# Designing a nanobody against RaiA

A tyrosine sits on a strand of the target, near a methionine and a glycine–proline turn, and our starting nanobody rests its CDR3 against that aromatic ring. The target is the ribosome-associated translation inhibitor RaiA from a Lentisphaerota bacterium. Every structure and binding effect described here is computed, not measured.

Target sequence: MPVEVTVRHLNISDTLQKYAQEKSSKLIEKFPAIEFVKVVLDMDGPFYTVAVSVQGGHGATVESNHKDSDMMAAINAAFDKAEAQLRKNAQRRHEVRP

Starting nanobody: QVQLQESGGGLVQAGGSLRLSCAASGNTSSLDLMGWYRQAPGKEREFVAAIRRSGTIYYADSVKGRFTISRDNAKNTVYLQMNSLKPEDTAVYYCASIDQQYWGQGTQVTVSS

Co-folded model of the target and the binder:
Amino acid sequence: MPVEVTVRHLNISDTLQKYAQEKSSKLIEKFPAIEFVKVVLDMDGPFYTVAVSVQGGHGATVESNHKDSDMMAAINAAFDKAEAQLRKNAQRRHEVRP
Amino acid sequence: QVQLQESGGGLVQAGGSLRLSCAASGNTSSLDLMGWYRQAPGKEREFVAAIRRSGTIYYADSVKGRFTISRDNAKNTVYLQMNSLKPEDTAVYYCASIDQQYWGQGTQVTVSS
């Protein structure tokens, strides 16, 4: 399984968990060198935290996190940060996977 | 399933006070982190205050010293005492079970100058 979504200290809807899974799958579609994506949905005091850990070859290894008072915003921001890092890494390496 | 019902909102002059209540009903035994958010027109929803069943309390910087959150675990009710109200506090106030993702319908607080 190339995607793992873990929920800690929270009870969230199946819809939100599925959303995090779909964001992970879309990231893998954009960057085929990704081998594994781990998403941790957690809390820090009254705030939601989302950590995205991407593992792969050819520079497809990044970590991102975001904290927000809104869970959807936290998910979106963490994935946007991860994607931006992956694009930056790919341009620096000049390596493209077919 | 948990239902949250806010009450106590209304119109008040600047410098005045209001006390909001949030009554929880249904399967309330799992509720731990309860609190209040607010949303003014055209702005994003922001955190106001939260309290755990254990009594640990959190406040946003903008309300610290003016607002007091408390809870009565026997009644499954959370309170927000709002003192020294400012026009900037005008918003719809939402009660939430933050860790369980239950939300109330909101109660309007309007602070006139």

Numbering runs sequentially along each chain, without an antibody numbering scheme. Initially, binder residues 98 to 101 of CDR3 meet target Y48 and N11, binder F47 and Y58 lie against the target's G45–P46 turn, and binder L33 touches target M43. Each step mutates the binder in the best design so far, which we call the template.

## 1. D99->Q

Binder D99 forms a backbone-to-backbone hydrogen bond with target N11. Judged against the starting template, the glutamine variant's predicted hold is firmer. Q99 keeps that bond, adds one to the backbone of target H9 and packs on target L10, while binder Q101 moves its hydrogen bond from target Y48 to the N11 backbone. A longer, neutral side chain probably suits this partly nonpolar surface. The variant becomes the template.

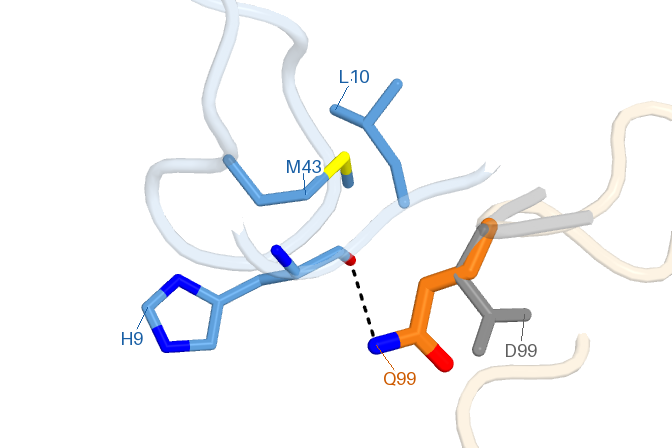
D99->Q near target H9, L10 and M43, with the old side chain gray, the new one orange and target residues blue. In every panel, a dashed line is a polar contact in that particular model; the description keeps to bonds found in a majority of the models.

## 2. Y58->F

Binder Y58, in CDR2, packs on target G45 and P46. If it becomes phenylalanine, the complex is expected to form less readily. F58 covers the same turn, although binder Q101 loses its bond to the N11 backbone. The missing hydroxyl may matter, but the contacts do not show how. We keep Y58.

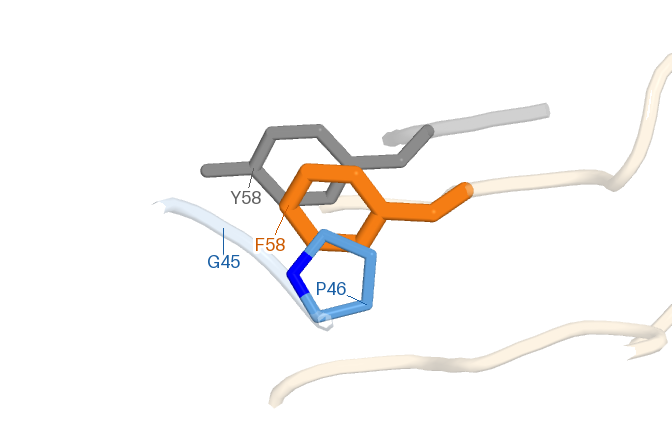
Y58->F beside target G45 and P46.

## 3. I98->L

Binder I98 packs on target Y48 and bonds to it through the backbone. With leucine here, predicted binding improves. L98 retains the bond but packs on target P46. Binder Y37 gains a hydrogen bond to the target S69 backbone, and binder Q101 bonds to Y48 again. Leucine branches farther from the backbone than isoleucine, which may fit the turn better. L98 joins Q99 in the template.

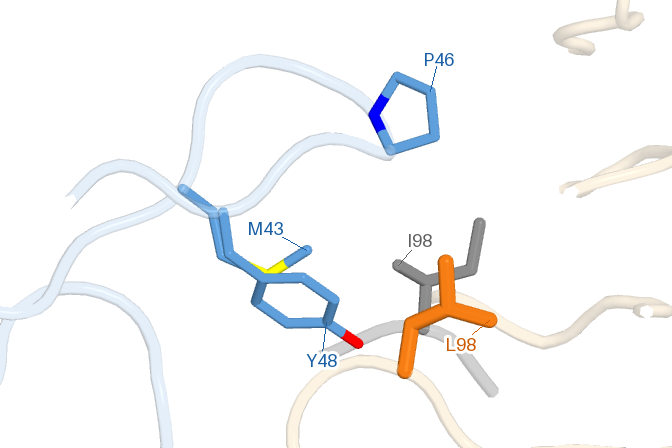
I98->L among target M43, P46 and Y48.

## 4. Q99->D

In this template, binder Q99 pairs with the target N11 backbone and packs on target M43. The binder bearing aspartate is predicted to stick far worse. No reliable pose emerges, even though the starting design had D99. As in step 1, a short, charged side chain seems a poor match here. Q99 stays.

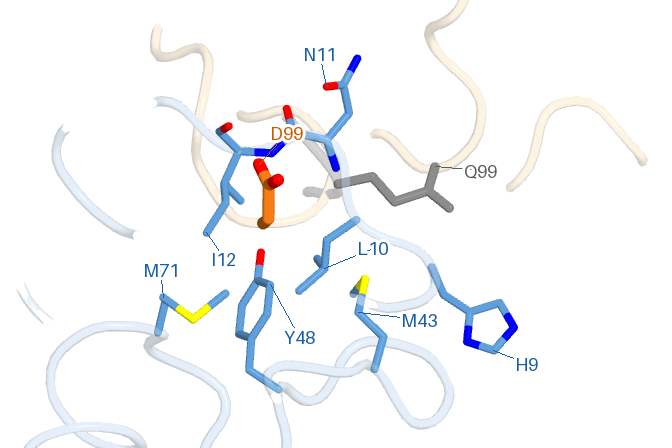
Q99->D, overlaid on the template's pose, near target L10, N11 and M43.

## 5. Y58->E

The ring of binder Y58 lies against target G45 and P46. The change to glutamate greatly hurts computed binding, and the model cannot place the binder with confidence. Aromatic rings stack well on proline, and a carboxylate presumably cannot replace that contact. Y58 remains.

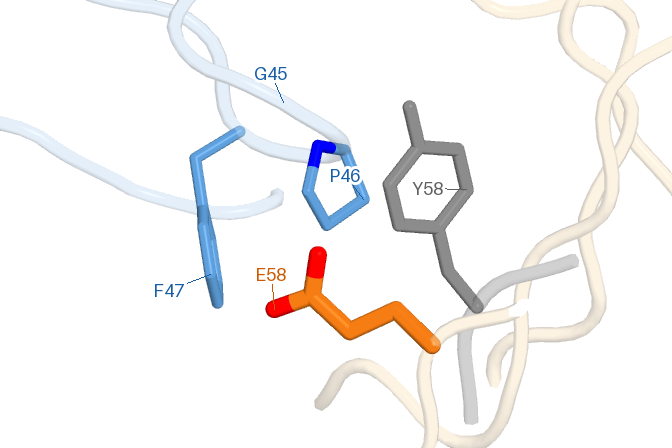
Y58->E near target G45, P46 and F47.

## 6. Q100->M

Binder Q100 only grazes target N11 and I12. The methionine variant's modelled hold is far looser than the template's. M100 packs on N11, and binder Y37 shifts its hydrogen bond from the target S69 backbone to that of P46. A nonpolar side chain may suit this polar edge badly, though the contacts hardly explain so large a drop. We keep Q100.

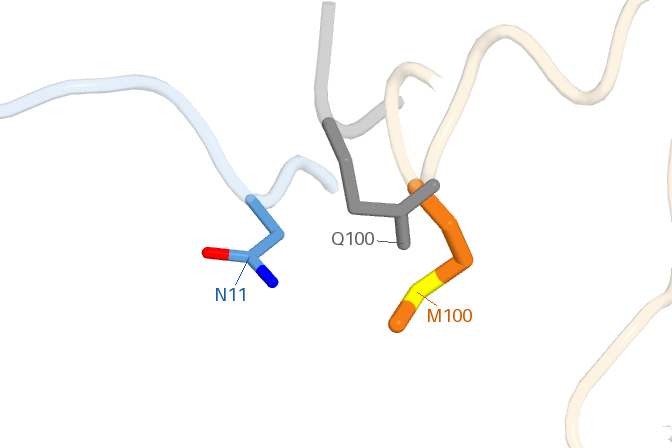
Q100->M beside target N11.

## 7. R52->S

Binder R52, in CDR2, makes only glancing contact with target G45. With serine in its place, the complex is predicted to form far less readily. No dependable pose is found. Arginine may support the binder's loop or supply useful charge, but its light contact leaves the cause open. R52 stays.

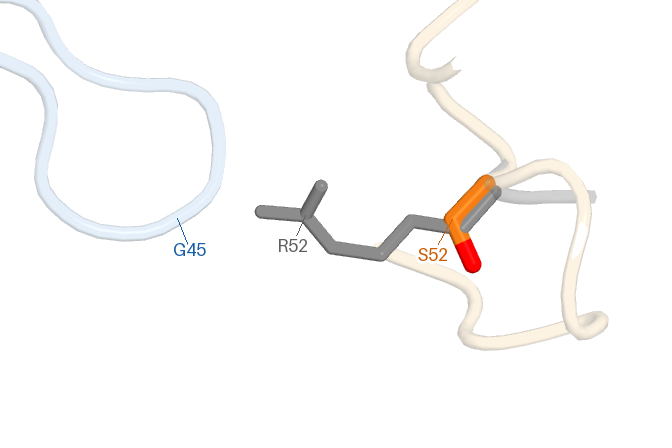
R52->S, overlaid on the template's pose, near target G45.

## 8. L33->N

Binder L33, in CDR1, brushes target M43, G45 and P46. On substituting asparagine, computed binding suffers badly, and the binder's placement becomes uncertain. Leucine plausibly completes a nonpolar patch where an amide would be costly to shield from water. The template keeps L33.

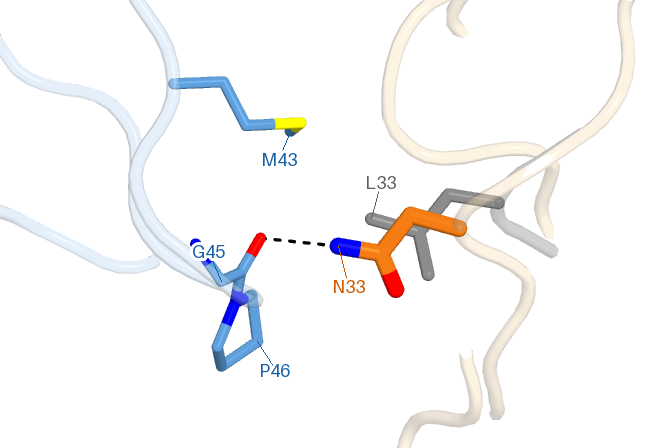
L33->N near target M43, G45 and P46.

## 9. Q99->R

Binder Q99 lies against target M43, its backbone bonded to target N11. The arginine variant is expected to stick far worse than the template, and it yields no convincing complex. Both charges have now fared poorly, suggesting that this position prefers a neutral side chain. Q99 is retained.

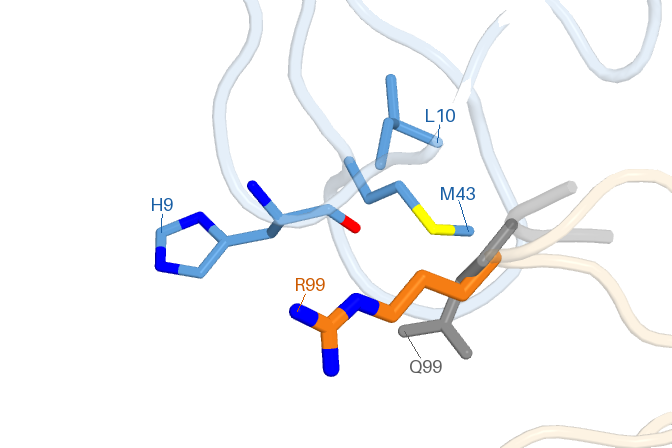
Q99->R near target H9, L10 and M43.

## 10. Q100->S

Binder Q100 sits at the fringe of target N11 and I12. Shortening it to serine hurts predicted binding. S100 just reaches N11 and no longer meets I12. Polarity alone seems insufficient, so glutamine's length may count too. The template is unchanged.

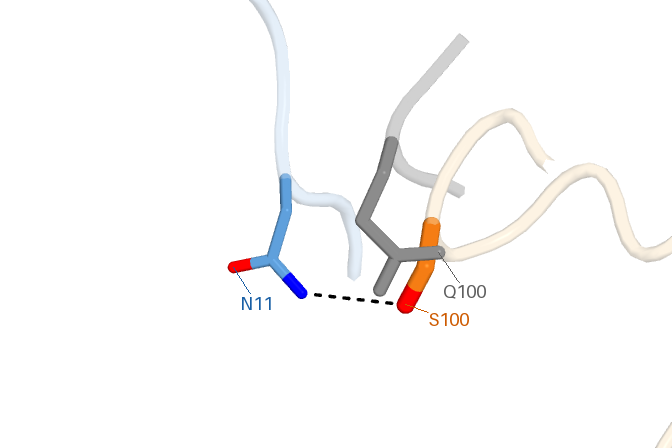
Q100->S beside target N11.

## 11. L98->V

Binder L98 packs on target P46 and bonds through its backbone to target Y48. The valine variant's computed hold is far looser. V98 keeps the bond but packs on target M43 and Y48 instead, and binder Y37 trades the S69 backbone for that of P46. Like isoleucine, valine branches close to the backbone and misses the proline, which may explain why both trail leucine. L98 stays.

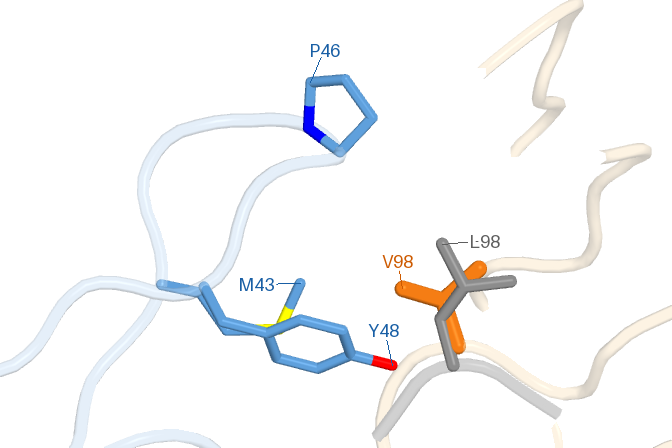
L98->V among target M43, P46 and Y48.

## 12. Q101->N

Binder Q101 packs on target L16 and hydrogen bonds to target Y48. If it becomes asparagine, the complex is expected to form less readily. N101 keeps the bond but loses L16, while binder L98 leaves target P46 and binder Y37 leaves S69. The shorter amide probably offers too little nonpolar contact. We keep Q101.

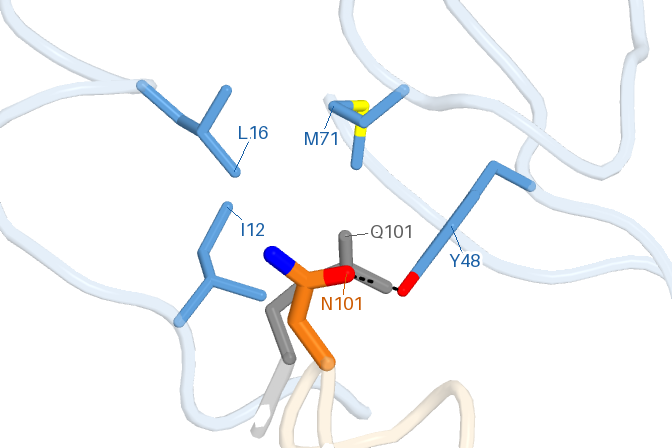
Q101->N among target I12, L16, Y48 and M71.

## 13. Y58->R

Binder Y58 covers the target's G45–P46 turn. With arginine there, predicted binding suffers severely, and no trustworthy pose results. Both charged replacements fare far worse than tyrosine, while phenylalanine loses less, so the ring appears to matter most. Y58 remains.

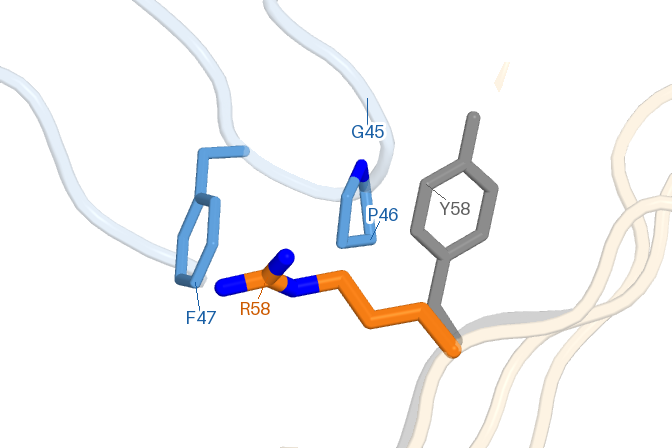
Y58->R, overlaid on the template's pose, near target G45, P46 and F47.

## 14. Q100->H

Binder Q100 lightly touches target N11 and I12. The binder bearing histidine is predicted to stick worse than the template. H100 packs on N11, but as with methionine, closer contact brings no benefit. Why glutamine beats all its replacements is not evident from the contacts. Q100 stays.

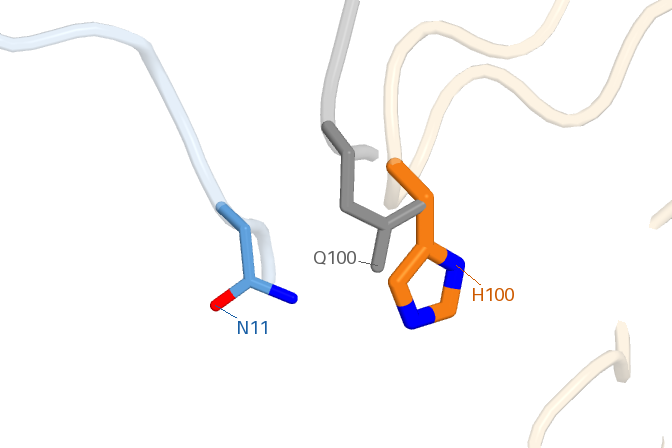
Q100->H beside target N11.

## 15. Q101->L

Binder Q101 touches target L16 and holds a hydrogen bond to target Y48. The change to leucine helps modelled binding. L101 gives up the bond and packs on target Y48 and M71. Burying a hydrocarbon side chain among these largely nonpolar residues apparently outweighs the lost polar contact. L101 enters the template.

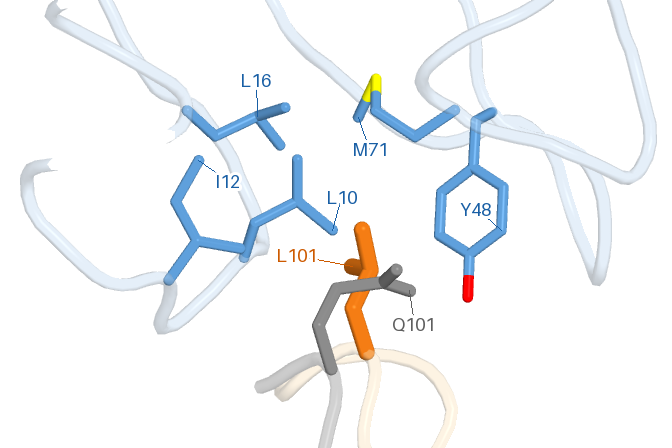
Q101->L among target L10, I12, L16, Y48 and M71.

## 16. L101->T

Binder L101 nestles against target Y48 and M71. Judged against the template, the threonine variant's predicted hold is looser. T101 retains Y48 but loses M71, and its hydroxyl is probably unwelcome in such a hydrophobic pocket. We keep L101.

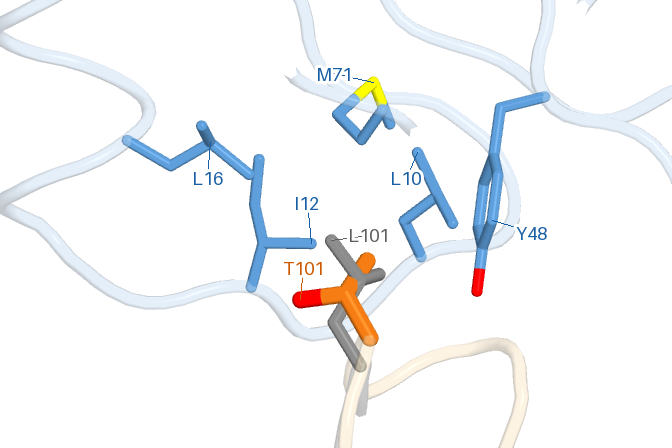
L101->T among target L10, I12, L16, Y48 and M71.

## 17. L98->V

With L101 now present, binder L98 still packs on target P46 and bonds to Y48. If it becomes valine, the complex is expected to form far less readily. This time the pose itself is uncertain. The preference for leucine thus holds in both backgrounds, plausibly because it reaches the proline. L98 is retained.

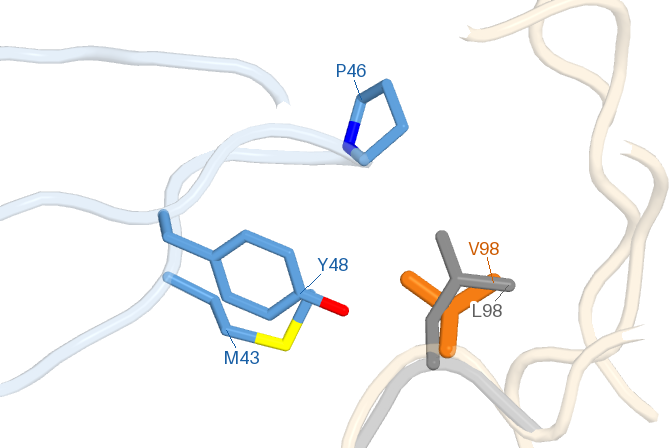
L98->V, overlaid on the template's pose, near target M43, P46 and Y48.

## 18. L101->V

Binder L101 packs on target Y48 and M71. With valine here, computed binding improves. V101 keeps both contacts and adds target I12 and L16, so the compact side chain seems to seat more fully in the pocket. Threonine has nearly the same shape yet trails leucine, which points to the value of being wholly nonpolar. V101 is carried forward.

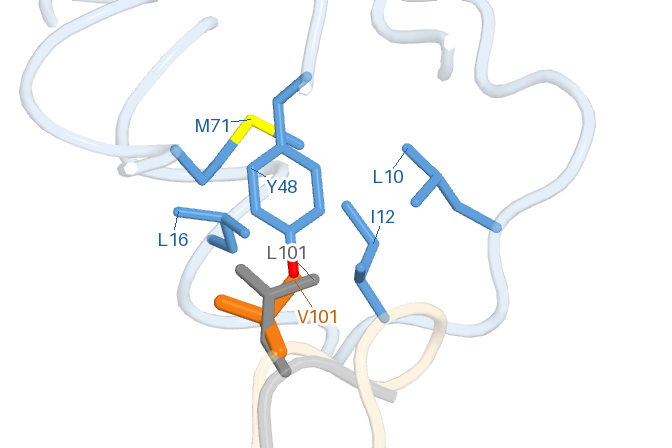
L101->V among target L10, I12, L16, Y48 and M71.

## What this target wants

The best design overall carries I98->L/D99->Q/Q101->V. It is predicted to bind far better than the starting nanobody, with a confidently modelled interface.

Final nanobody: QVQLQESGGGLVQAGGSLRLSCAASGNTSSLDLMGWYRQAPGKEREFVAAIRRSGTIYYADSVKGRFTISRDNAKNTVYLQMNSLKPEDTAVYYCASLQQVYWGQGTQVTVSS

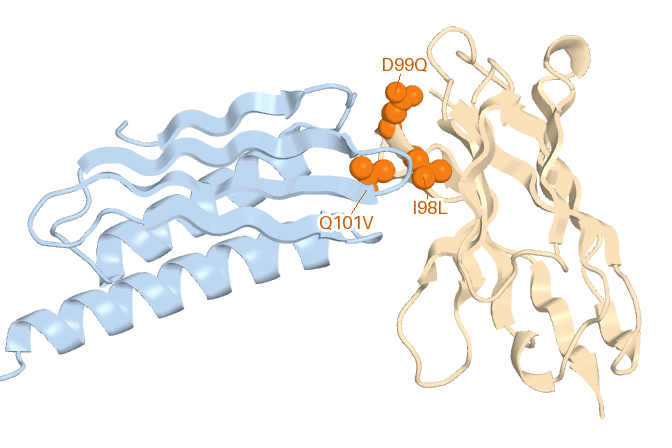
The whole final complex, with the target pale blue, the binder pale orange and side chains that differ from the start as orange spheres.

The predictions favor a CDR3 that combines backbone hydrogen bonds with well-fitted, uncharged side chains. Binder position 101 does best with a compact hydrophobic residue, valine, in the pocket of target I12, L16, Y48 and M71. Position 98 favors leucine, packing on target P46 while its backbone bonds to Y48. Position 99 favors neutral glutamine, lying against target M43 with its backbone paired to N11. Outside CDR3, tyrosine is preferred at binder 58, over the G45–P46 turn. Framework residues F47 and Y37 of the binder also meet target P46 and S69, respectively, though neither was varied.

The predictions argue against charge at binder 58 or 99, isoleucine or valine at 98, and polar side chains at 101. They also favor keeping binder L33, R52 and Q100, which touch the target only lightly yet lose predicted binding with every replacement tried.